# Anchoring a Nanobody on a Strand Edge of Mixed Chemistry

The target is a bacterial GCN5-related N-acetyltransferase, possibly just one domain of a larger protein. The patch at issue is awkward: aromatic rings sit among positive and negative side chains, so a binder has to cover greasy surface without leaving charges unpaired. The binder is a nanobody, whose three variable loops (CDR1 to CDR3) and nearby framework can share that work.

No one has measured binding here; every structure and every effect below was computed by a structure prediction model. Residues are numbered sequentially along each chain.

Target sequence: MDIKNTDSFKVDFSKVDIIPATLSHCESLMEFGRELPSFYSNIEFLKKDLFDPLKCFFVAIYEDLVVGFISFFKLYDEIHLAYIYVKRDFRNFGLGKRLFKFAYDKFYLKGKEIWLEVETTNTAACLFYTKLGFRIVYKRKNYYGENKDAWIMKREA

Starting nanobody sequence: DVQLVESGGGLVQPGGSLRLSCAASGRSFSDLDYGWFRQAPGKAREFVVAIGPDGDTLDAVSLEGRFTISRDNAKNTVYLQINSLRPEDTAVYYCASRPAVKGLLLGVVTHPEYWGQGTLVTVSS

Predicted starting complex, target first:
């Protein structure tokens, strides 16, 4: 029939649970955050933000390991998808979309427009956000440093 | 409060350039976001470009980088440089402002508070 890439690990994605982040997850989030632009430089700032009612953090758990997370921030009148990360071995199986839907429902985002920024060279993330209903509307020059521009993307309410 | 007065509009040929000015008065210039919007005949008003207190800018992607905003805090003036003008750039150009707020977007983009009366730019052969 067909030959799947059998050098892939075996994951039962039905056993991935999504739960609110706790202090015990912060070390894992800091590790993932090294791959994210503008993530927390100090774990104590992350720990403080876990208790901010205007911010949410949800983690994806598989066999007691954190394998991804998402965060939304409510900033003034804006709702921002601040972070989303999925470990490489767990990518392309819909976990990012599951994280988005879970957090969207739990943080009461229905009926609200959502904003995000993404580096203009990050084509994979841009495609992922487009599939979630985001579209590019603005460019913010040098947002990530010299000659590192951001697309500002919007998801309609 | 803040008062904004645009100037520099006029008739220009395709491919030309034009610089608009927005003179601001009232509260402290350095604490405000500024933006340029435009409204073509029969169309909704649309965002063009904005600049924050620290000089960071936000551009509408659809306008292909032909519009450059700058600010001169000493003169309380914001500028819009328009290059490679096209007939579809014909519009009334409005300066807008508001007190700066922390966020991913400049606040003037989503919640402008003060508006000028506009200056007409006409691009025709």
């Amino acid at each position: 029939m067909d030959i799947k890439n059998t050098d892939s690990f075996k994951v039962d994605f039905s056993k991935v649970d999504i739960i609110p982040a706790t202090l015990s997850h912060c070390e894992s989030l800091m590790e993932f955050g090294r791959e994210l632009p503008s993530f927390y430089s100090n774990i104590e700032f992350l720990k403080k933000d876990l208790f901010d009612p205007l911010k949410c953090f949800f983690v994806a758990i598989y066999e007691d390991l954190v394998v991804g997370f998402i965060s939304f921030f409510k900033l003034y009148d804006e709702i921002h998808l601040a972070y989303i990360y999925v470990k490489r071995d767990f990518r392309n199986f819909g976990l990012g979309k599951r994280l988005f839907k879970f957090a969207y429902d739990k943080f009461y985002l229905k009926g609200k427009e959502i904003w995000l920024e993404v580096e203009t060279t990050n084509t994979a993330a841009c495609l992922f956000y487009t599939k979630l209903g985001f579209r590019i509307v603005y460019k913010r020059k040098n947002y990530y440093g010299e000659n590192k521009d951001a697309w500002i993307m919007k998801r309609e309410a | 409060d803040v008062q904004l007065v645009e100037s520099g509009g006029g008739l220009v040929q395709p491919g030309g350039s034009l610089r608009l000015s927005c003179a601001a008065s009232g509260r402290s210039f350095s604490d405000l976001d500024y933006g340029w919007f435009r409204q073509a005949p029969g169309k909704a008003r649309e965002f063009v470009v904005a600049i924050g207190p620290d000089g960071d800018t936000l551009d509408a992607v659809s306008l292909e980088g032909r519009f450059t905003i700058s600010r001169d805090n000493a003169k309380n003036t914001v500028y819009l440089q328009i290059n490679s003008l096209r007939p579809e750039d014909t519009a009334v150009y409005y300066c807008a402002s508001r007190p700066a707020v922390k966020g991913l977007l400049l606040g003037v983009v989503t919640h402008p508070e003060y508006w000028g009366q506009g200056t007409l730019v006409t691009v025709s052969s």

On the target, strand residues Trp115 and Tyr138 offer aromatic surface, while Glu78 and Arg140 bring opposite charges. In the starting pose, the binder's Leu58 and Val61 cover Tyr138, its Asp56 pairs with Arg140, and its CDR3 leucines reach across the neighboring strands. Each mutant below is compared with the template, meaning the best design so far.

## 1. Gly103Asp

Does Gly103Asp improve binding, or is it a liability?

Prediction: Neither; it's neutral, and the template stays. Position 103, in CDR3, only grazes the target's Arg140, as glycine or as aspartate. An acid near an arginine sounds promising, but no salt bridge forms. Nearby, the binder's Leu104 loses its backbone hydrogen bond to Arg140 and gains contact with Tyr76, which may roughly balance out.

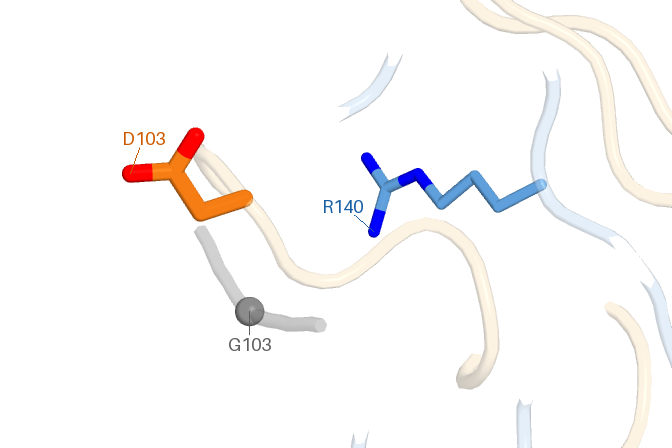
Gly103Asp, with the old residue in gray, the new one in orange and the target's Arg140 in blue. Only one of the repeated predictions is pictured each time, with dashes for its possible hydrogen bonds; a bond that most other predictions lack is treated as absent in the text.

## 2. Val109Ile

Does the Val109Ile variant hold on to the target more tightly?

Prediction: Seemingly not; its grip stays similar, and the template is unchanged. Val109, in CDR3, rests against the target's Tyr138, and isoleucine does the same. The two side chains differ by one carbon and are both greasy, which probably explains the small effect. The binder's Asp59 loses its salt bridge with Lys141, at no visible cost.

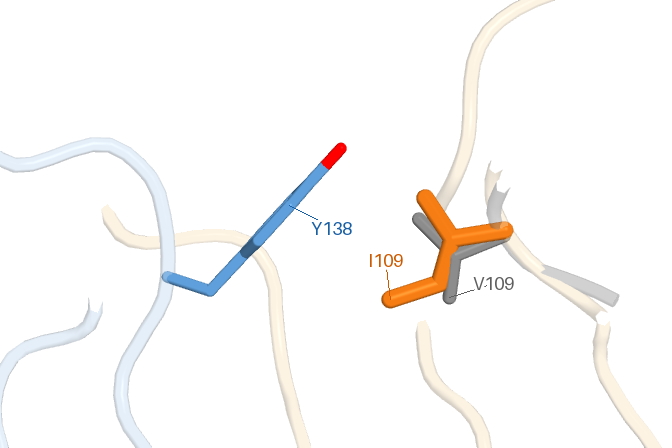
Val109Ile beside the target's Tyr138.

## 3. Asp56Pro and Leu104Phe

Describe the change in predicted affinity resulting from Asp56Pro plus Leu104Phe.

Prediction: Predicted affinity falls, and neither mutation is kept. In the template, Asp56 (CDR2) forms a salt bridge with the target's Arg140, while Leu104 (CDR3) covers His80, Glu117 and Tyr143. The mutant's pose is too uncertain to read new contacts from. Proline certainly can't replace aspartate's charge, but the pair was tested together, so the blame can't be divided.

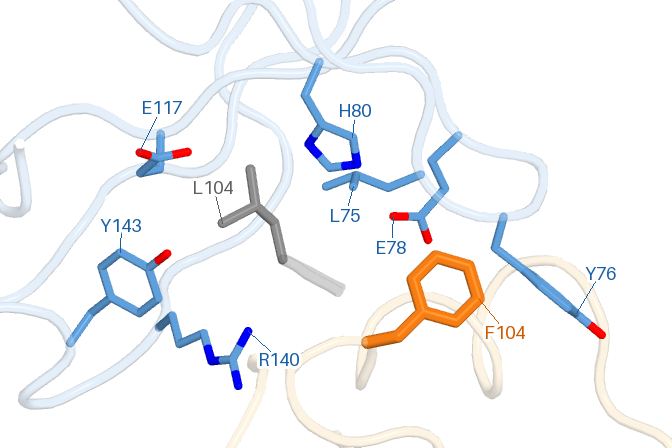
Leu104Phe, near the target's His80, Glu117, Arg140 and Tyr143.

## 4. Leu58Pro and Arg98Pro

Does the combination of Leu58Pro and Arg98Pro improve binding, or is it a liability?

Prediction: It's a liability, and a large one; the template stays. Leu58, in CDR2, covers the target's Tyr138 and Arg140. Arg98, in CDR3, has no steady contact with the target. The model finds no reliable placement for either proline. Losing Leu58's greasy cover is a plausible cause, though this mutant alone can't separate the two mutations.

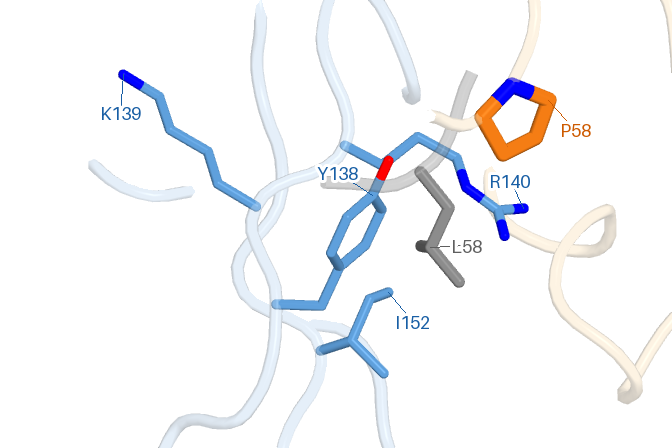
Leu58Pro, near the target's Tyr138 and Arg140.

## 5. Gly103Asn

Does the Gly103Asn variant hold on to the target more tightly?

Prediction: Seemingly not; its grip stays similar, so the template carries on. Asparagine is polar but uncharged, and like the glycine it replaces it makes only marginal contact with the target's Arg140. Neighboring leucines shift: Leu106 reaches Trp115 while Leu105 leaves it. A side chain with so little to touch probably has little to add.

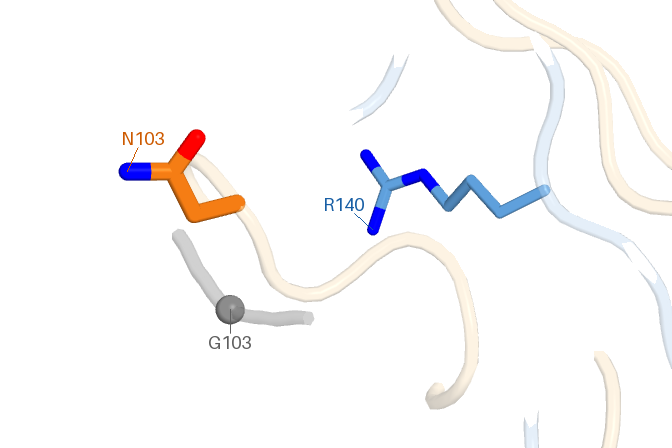
Gly103Asn at the edge of the target's Arg140.

## 6. Asp56Ile

Describe the change in predicted affinity resulting from Asp56Ile.

Prediction: Predicted affinity holds steady, and the template keeps Asp56. The mutation removes the salt bridge between the binder's Asp56 and the target's Arg140, yet Ile56 still lies against that arginine. Arginine has a greasy stretch as well as a charge, so nonpolar contact may make up for the lost pairing. The binder's Ala60 also gains contact with Tyr138.

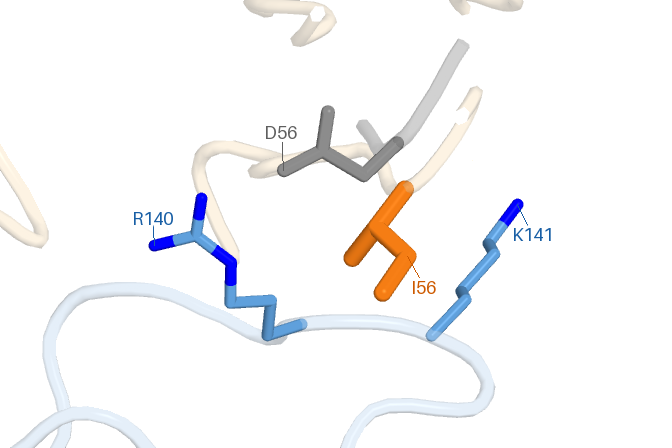
Asp56Ile, with the target's Arg140 and Lys141.

## 7. Leu32Tyr

Does Leu32Tyr improve binding, or is it a liability?

Prediction: Neither; it's neutral, and the template stands. Position 32 is in CDR1, and neither leucine nor tyrosine makes steady contact with the target there. Tyrosine is often useful in binding loops, but a ring can't help where it has nothing to meet. That distance is the likely reason for the flat result.

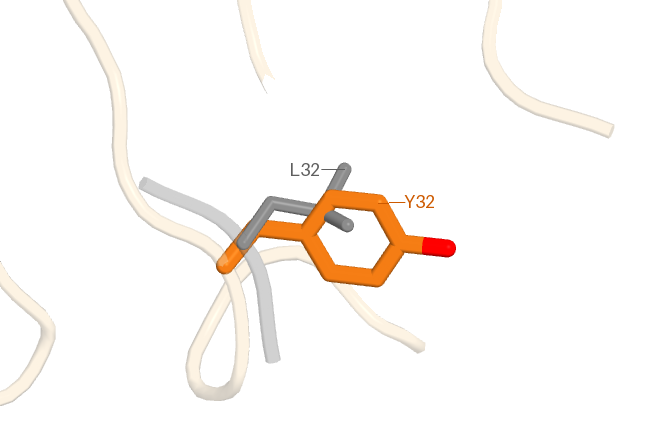
Leu32Tyr in CDR1, with no target residue close enough to be drawn.

## 8. Gly103Gln

Does the Gly103Gln variant hold on to the target more tightly?

Prediction: Seemingly not; its grip stays similar, and the template is retained. This is a surprise on paper, because the longer glutamine reaches the target's Tyr76 and Glu78, and the binder's backbone at 103 hydrogen-bonds to Arg140. The contacts don't explain why these additions bring no gain. More contact is not automatically better binding.

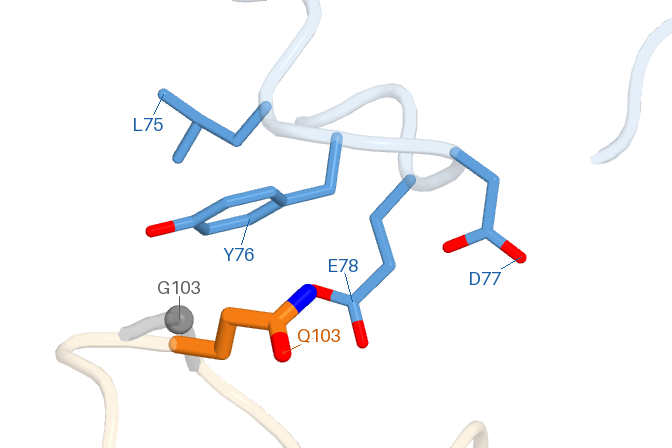
Gly103Gln, with the target's Tyr76 and Glu78 among the residues shown.

## 9. Asp56Tyr

Describe the change in predicted affinity resulting from Asp56Tyr.

Prediction: Predicted affinity falls, so Asp56 remains in the template. The salt bridge to the target's Arg140 is no longer available, and the new ring has no dependable position. Lost charge alone is a weak explanation, since Asp56Ile loses it too and stays level. Tyrosine's bulk may be the greater problem here.

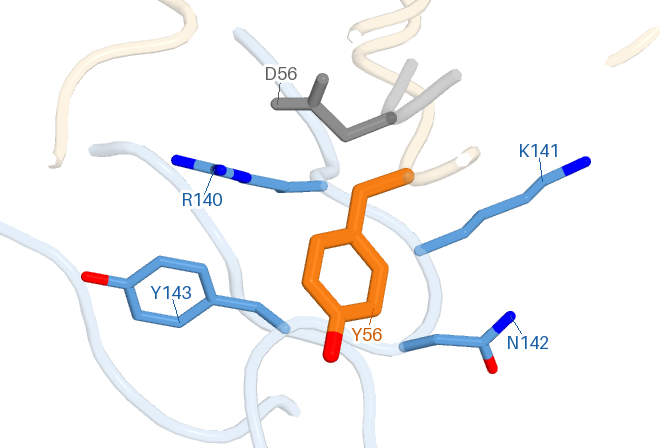
Asp56Tyr, near the target's Arg140, Lys141, Asn142 and Tyr143.

## 10. Leu58Asp

Does Leu58Asp improve binding, or is it a liability?

Prediction: It's a liability, with a large predicted loss, and the template keeps its leucine. Leu58 covers the target's Tyr138 and Arg140. Aspartate might seem a match for the arginine, but the model can't settle it into a trustworthy pose. A short, charged side chain is a poor substitute for leucine against Tyr138's ring, which likely matters more.

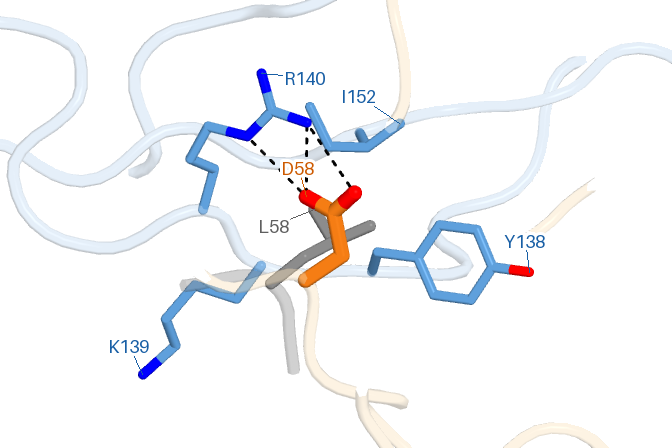
Leu58Asp, with the target's Tyr138 and Arg140.

## 11. Leu58Pro

Does the Leu58Pro variant hold on to the target more tightly?

Prediction: Seemingly not; its grip loosens greatly, and the template is unchanged. Here the proline is tested without Arg98Pro, so it is enough by itself to cause a large loss. The contacts with Tyr138 and Arg140 can't be confirmed in the mutant. Proline is nonpolar, but smaller and stiffer than leucine, and probably can't give the same cover.

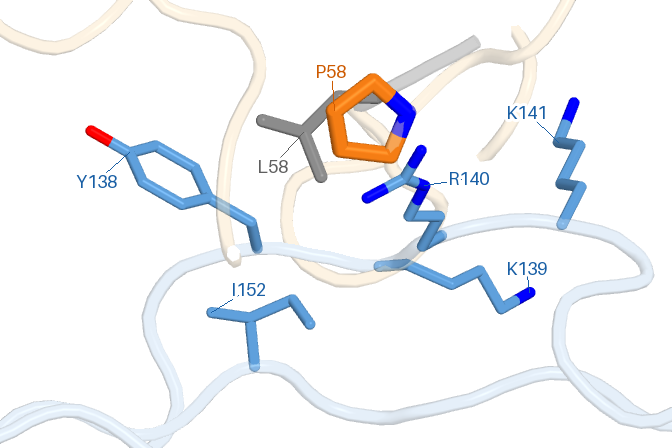
Leu58Pro alone, with the target's Tyr138 and Arg140.

## 12. Leu105Pro

Describe the change in predicted affinity resulting from Leu105Pro.

Prediction: Predicted affinity falls sharply, and the template keeps Leu105. This CDR3 leucine touches the target's Glu78, Trp115 and Tyr138, a largely aromatic setting that suits a greasy side chain. The proline's position is unclear in the model. Its rigid ring may also disturb the loop that carries the neighboring contacts.

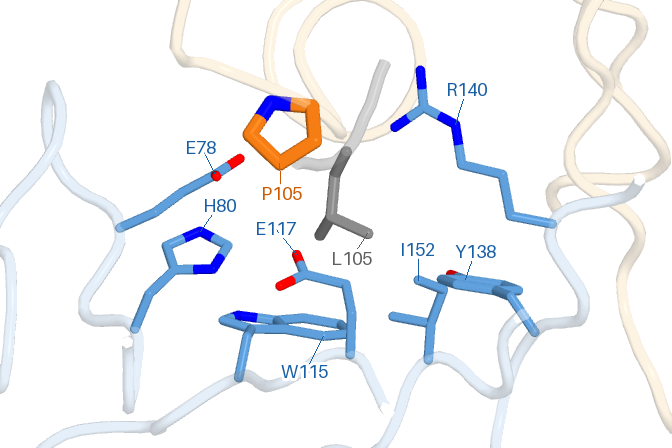
Leu105Pro, near the target's Glu78, Trp115 and Tyr138.

## 13. Leu104Arg

Does Leu104Arg improve binding, or is it a liability?

Prediction: It improves binding, and Arg104 joins the template. Leu104 covers the target's His80, Glu117 and Tyr143; the arginine merely brushes Leu75 and His80. The gains lie elsewhere: the binder's Leu106 now covers Trp115 and Tyr138, and Thr110 hydrogen-bonds to Glu78, while Leu105 gives up both aromatics. A positive charge in an area with acidic residues may help too.

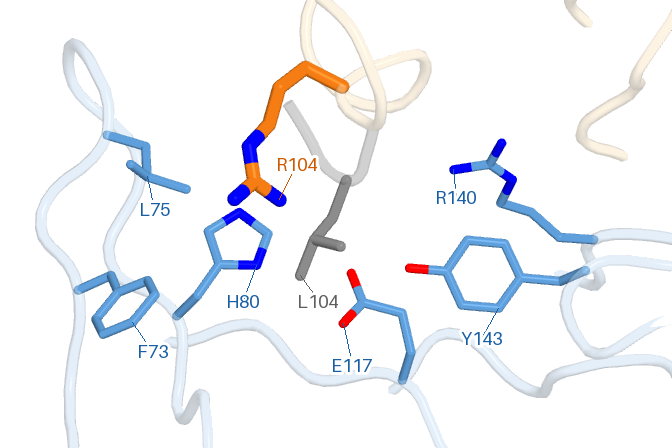
Leu104Arg, with the target's Leu75, His80 and Glu117 among the residues shown.

## 14. Val101Lys and Leu106Ile

Does the variant with Val101Lys and Leu106Ile hold on to the target more tightly?

Prediction: Seemingly not; its grip loosens greatly, and neither mutation enters the template. Both positions are in CDR3. Val101 rests on the target's Tyr76, where Lys101 makes only fleeting contact. Ile106 keeps Trp115 and Tyr138 but loses Ile152. Weaker nonpolar cover fits the direction, though the contacts don't clearly account for so large a drop, or say which mutation drives it.

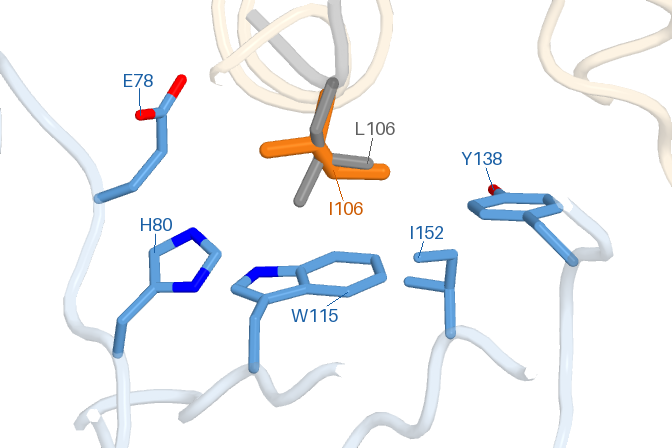
Leu106Ile, near the target's Trp115, Tyr138 and Ile152.

## 15. Gly52Asp and Val101Glu

Describe the change in predicted affinity resulting from Gly52Asp plus Val101Glu.

Prediction: Predicted affinity rises, and both mutations join the template. Gly52, in CDR2, has no steady target contact; Asp52 forms a salt bridge with the target's Arg140, taking over from the binder's Asp56. In CDR3, Glu101 hydrogen-bonds to Tyr76, which Val101 only packs against. Better-matched polar contacts may explain the gain, but the two mutations' shares remain unknown.

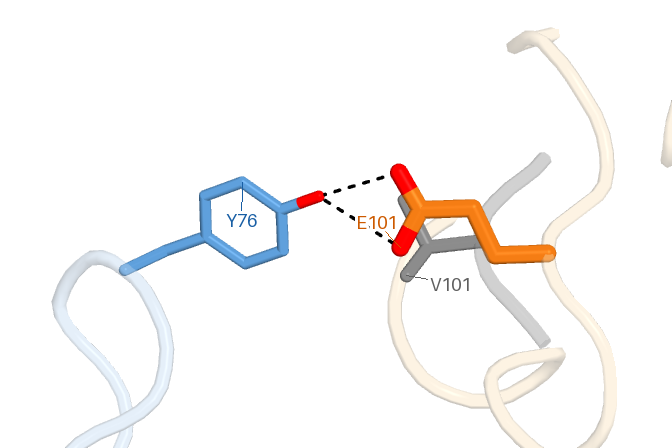
Val101Glu beside the target's Tyr76.

## 16. Thr57Gln and Leu105Tyr

Does the combination of Thr57Gln and Leu105Tyr improve binding, or is it a liability?

Prediction: It's a liability, and the template stays. Position 57, in CDR2, keeps its backbone-to-backbone hydrogen bond with the target's Lys141. Tyr105 touches more than Leu105 did, adding His80, Glu117 and Ile152 to Arg140. However, Asp52 loses its salt bridge with Arg140, and Thr110 no longer packs on Glu78 and Trp115. Those losses may outweigh the new contacts, but the mutations aren't separated.

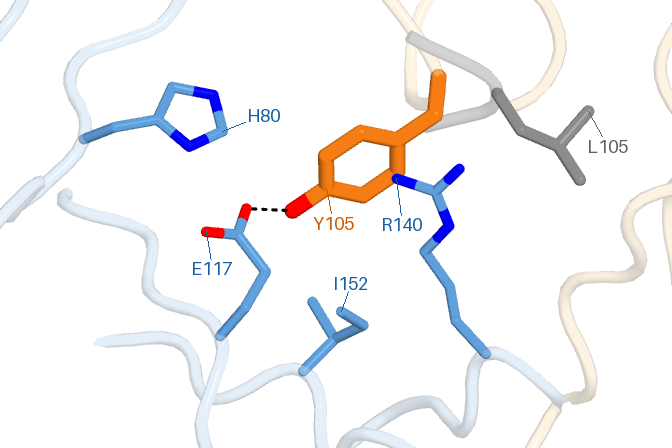
Leu105Tyr, with the target's His80, Glu117, Arg140 and Ile152.

## 17. Thr110Ser

Does the Thr110Ser variant hold on to the target more tightly?

Prediction: Seemingly not; its grip loosens, and the template keeps Thr110. Serine preserves the hydrogen bond to the target's Glu78 but loses the packing on Glu78 and Trp115. The binder's neighboring His111 also lets go of Glu78. Serine lacks threonine's methyl group, so the missing nonpolar contact is a likely contributor.

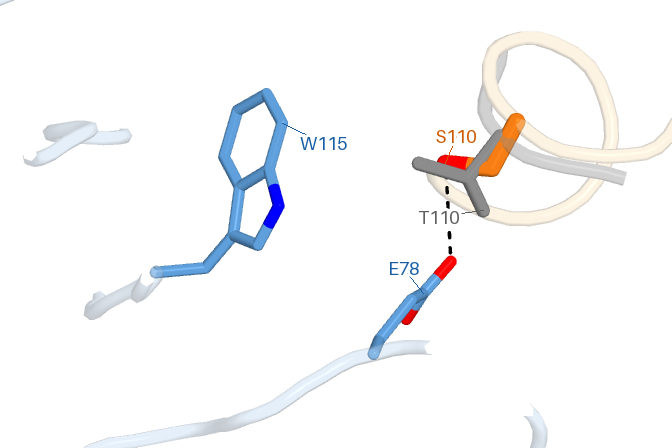
Thr110Ser, with the target's Glu78 and Trp115.

## 18. Arg104Tyr

Describe the change in predicted affinity resulting from Arg104Tyr.

Prediction: Predicted affinity rises, and Tyr104 replaces Arg104 in the template. In this template, Arg104 forms a salt bridge with the target's Glu78. Tyrosine trades that for a hydrogen bond to the same glutamate and adds packing on Leu75, Tyr76 and Glu78. A side chain both aromatic and polar appears to suit this mixed spot better than charge alone.

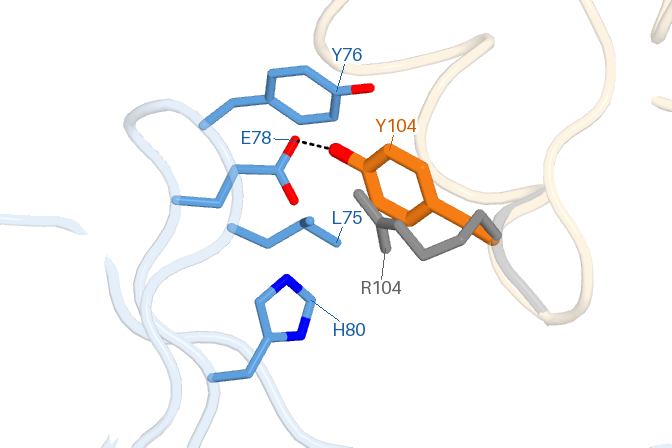
Arg104Tyr, with the target's Leu75, Tyr76 and Glu78.

## The resulting design

The last template is the best overall, predicted to be far better than the starting nanobody. It carries Gly52Asp, Val101Glu and, at position 104, tyrosine in place of the original leucine.

Final nanobody sequence: DVQLVESGGGLVQPGGSLRLSCAASGRSFSDLDYGWFRQAPGKAREFVVAIDPDGDTLDAVSLEGRFTISRDNAKNTVYLQINSLRPEDTAVYYCASRPAEKGYLLGVVTHPEYWGQGTLVTVSS

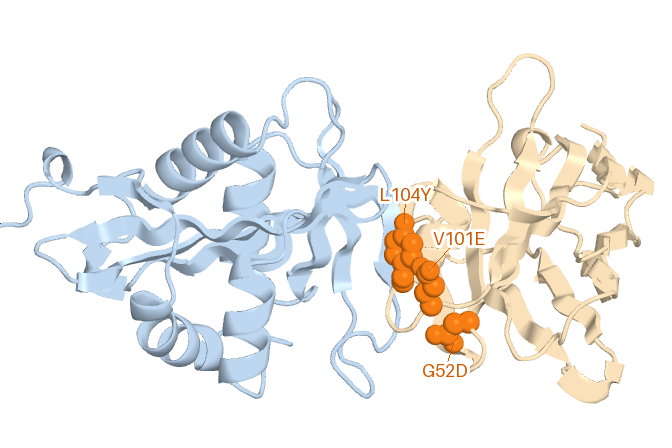
The whole final complex, with the target pale blue, the binder pale orange and the changed side chains as orange spheres.

## What this target wants from a binder

The predictions favor a greasy core with polar contacts around it. Leu58 is the clearest anchor: it covers Tyr138 and Arg140, and both aspartate and proline there are very costly. Leu105 doesn't tolerate proline, and Leu106 is best left as the leucine that covers Trp115 and Tyr138, though its isoleucine mutant was tested only alongside Val101Lys. Val109 can become isoleucine without penalty.

Around that core, chemistry should match the neighbor. An acid in CDR2 suits Arg140, with Asp52 the favored source, although its benefit was seen only together with Glu101. Position 56 accepts isoleucine but not tyrosine. Position 104 favors tyrosine, which can both pack and hydrogen-bond near Glu78, and position 110 wants threonine rather than serine.

Positions 32 and 103 offer little return from the changes tried. The main things to avoid are proline at the anchoring leucines, a charge in place of Leu58, and new contacts that cost established ones.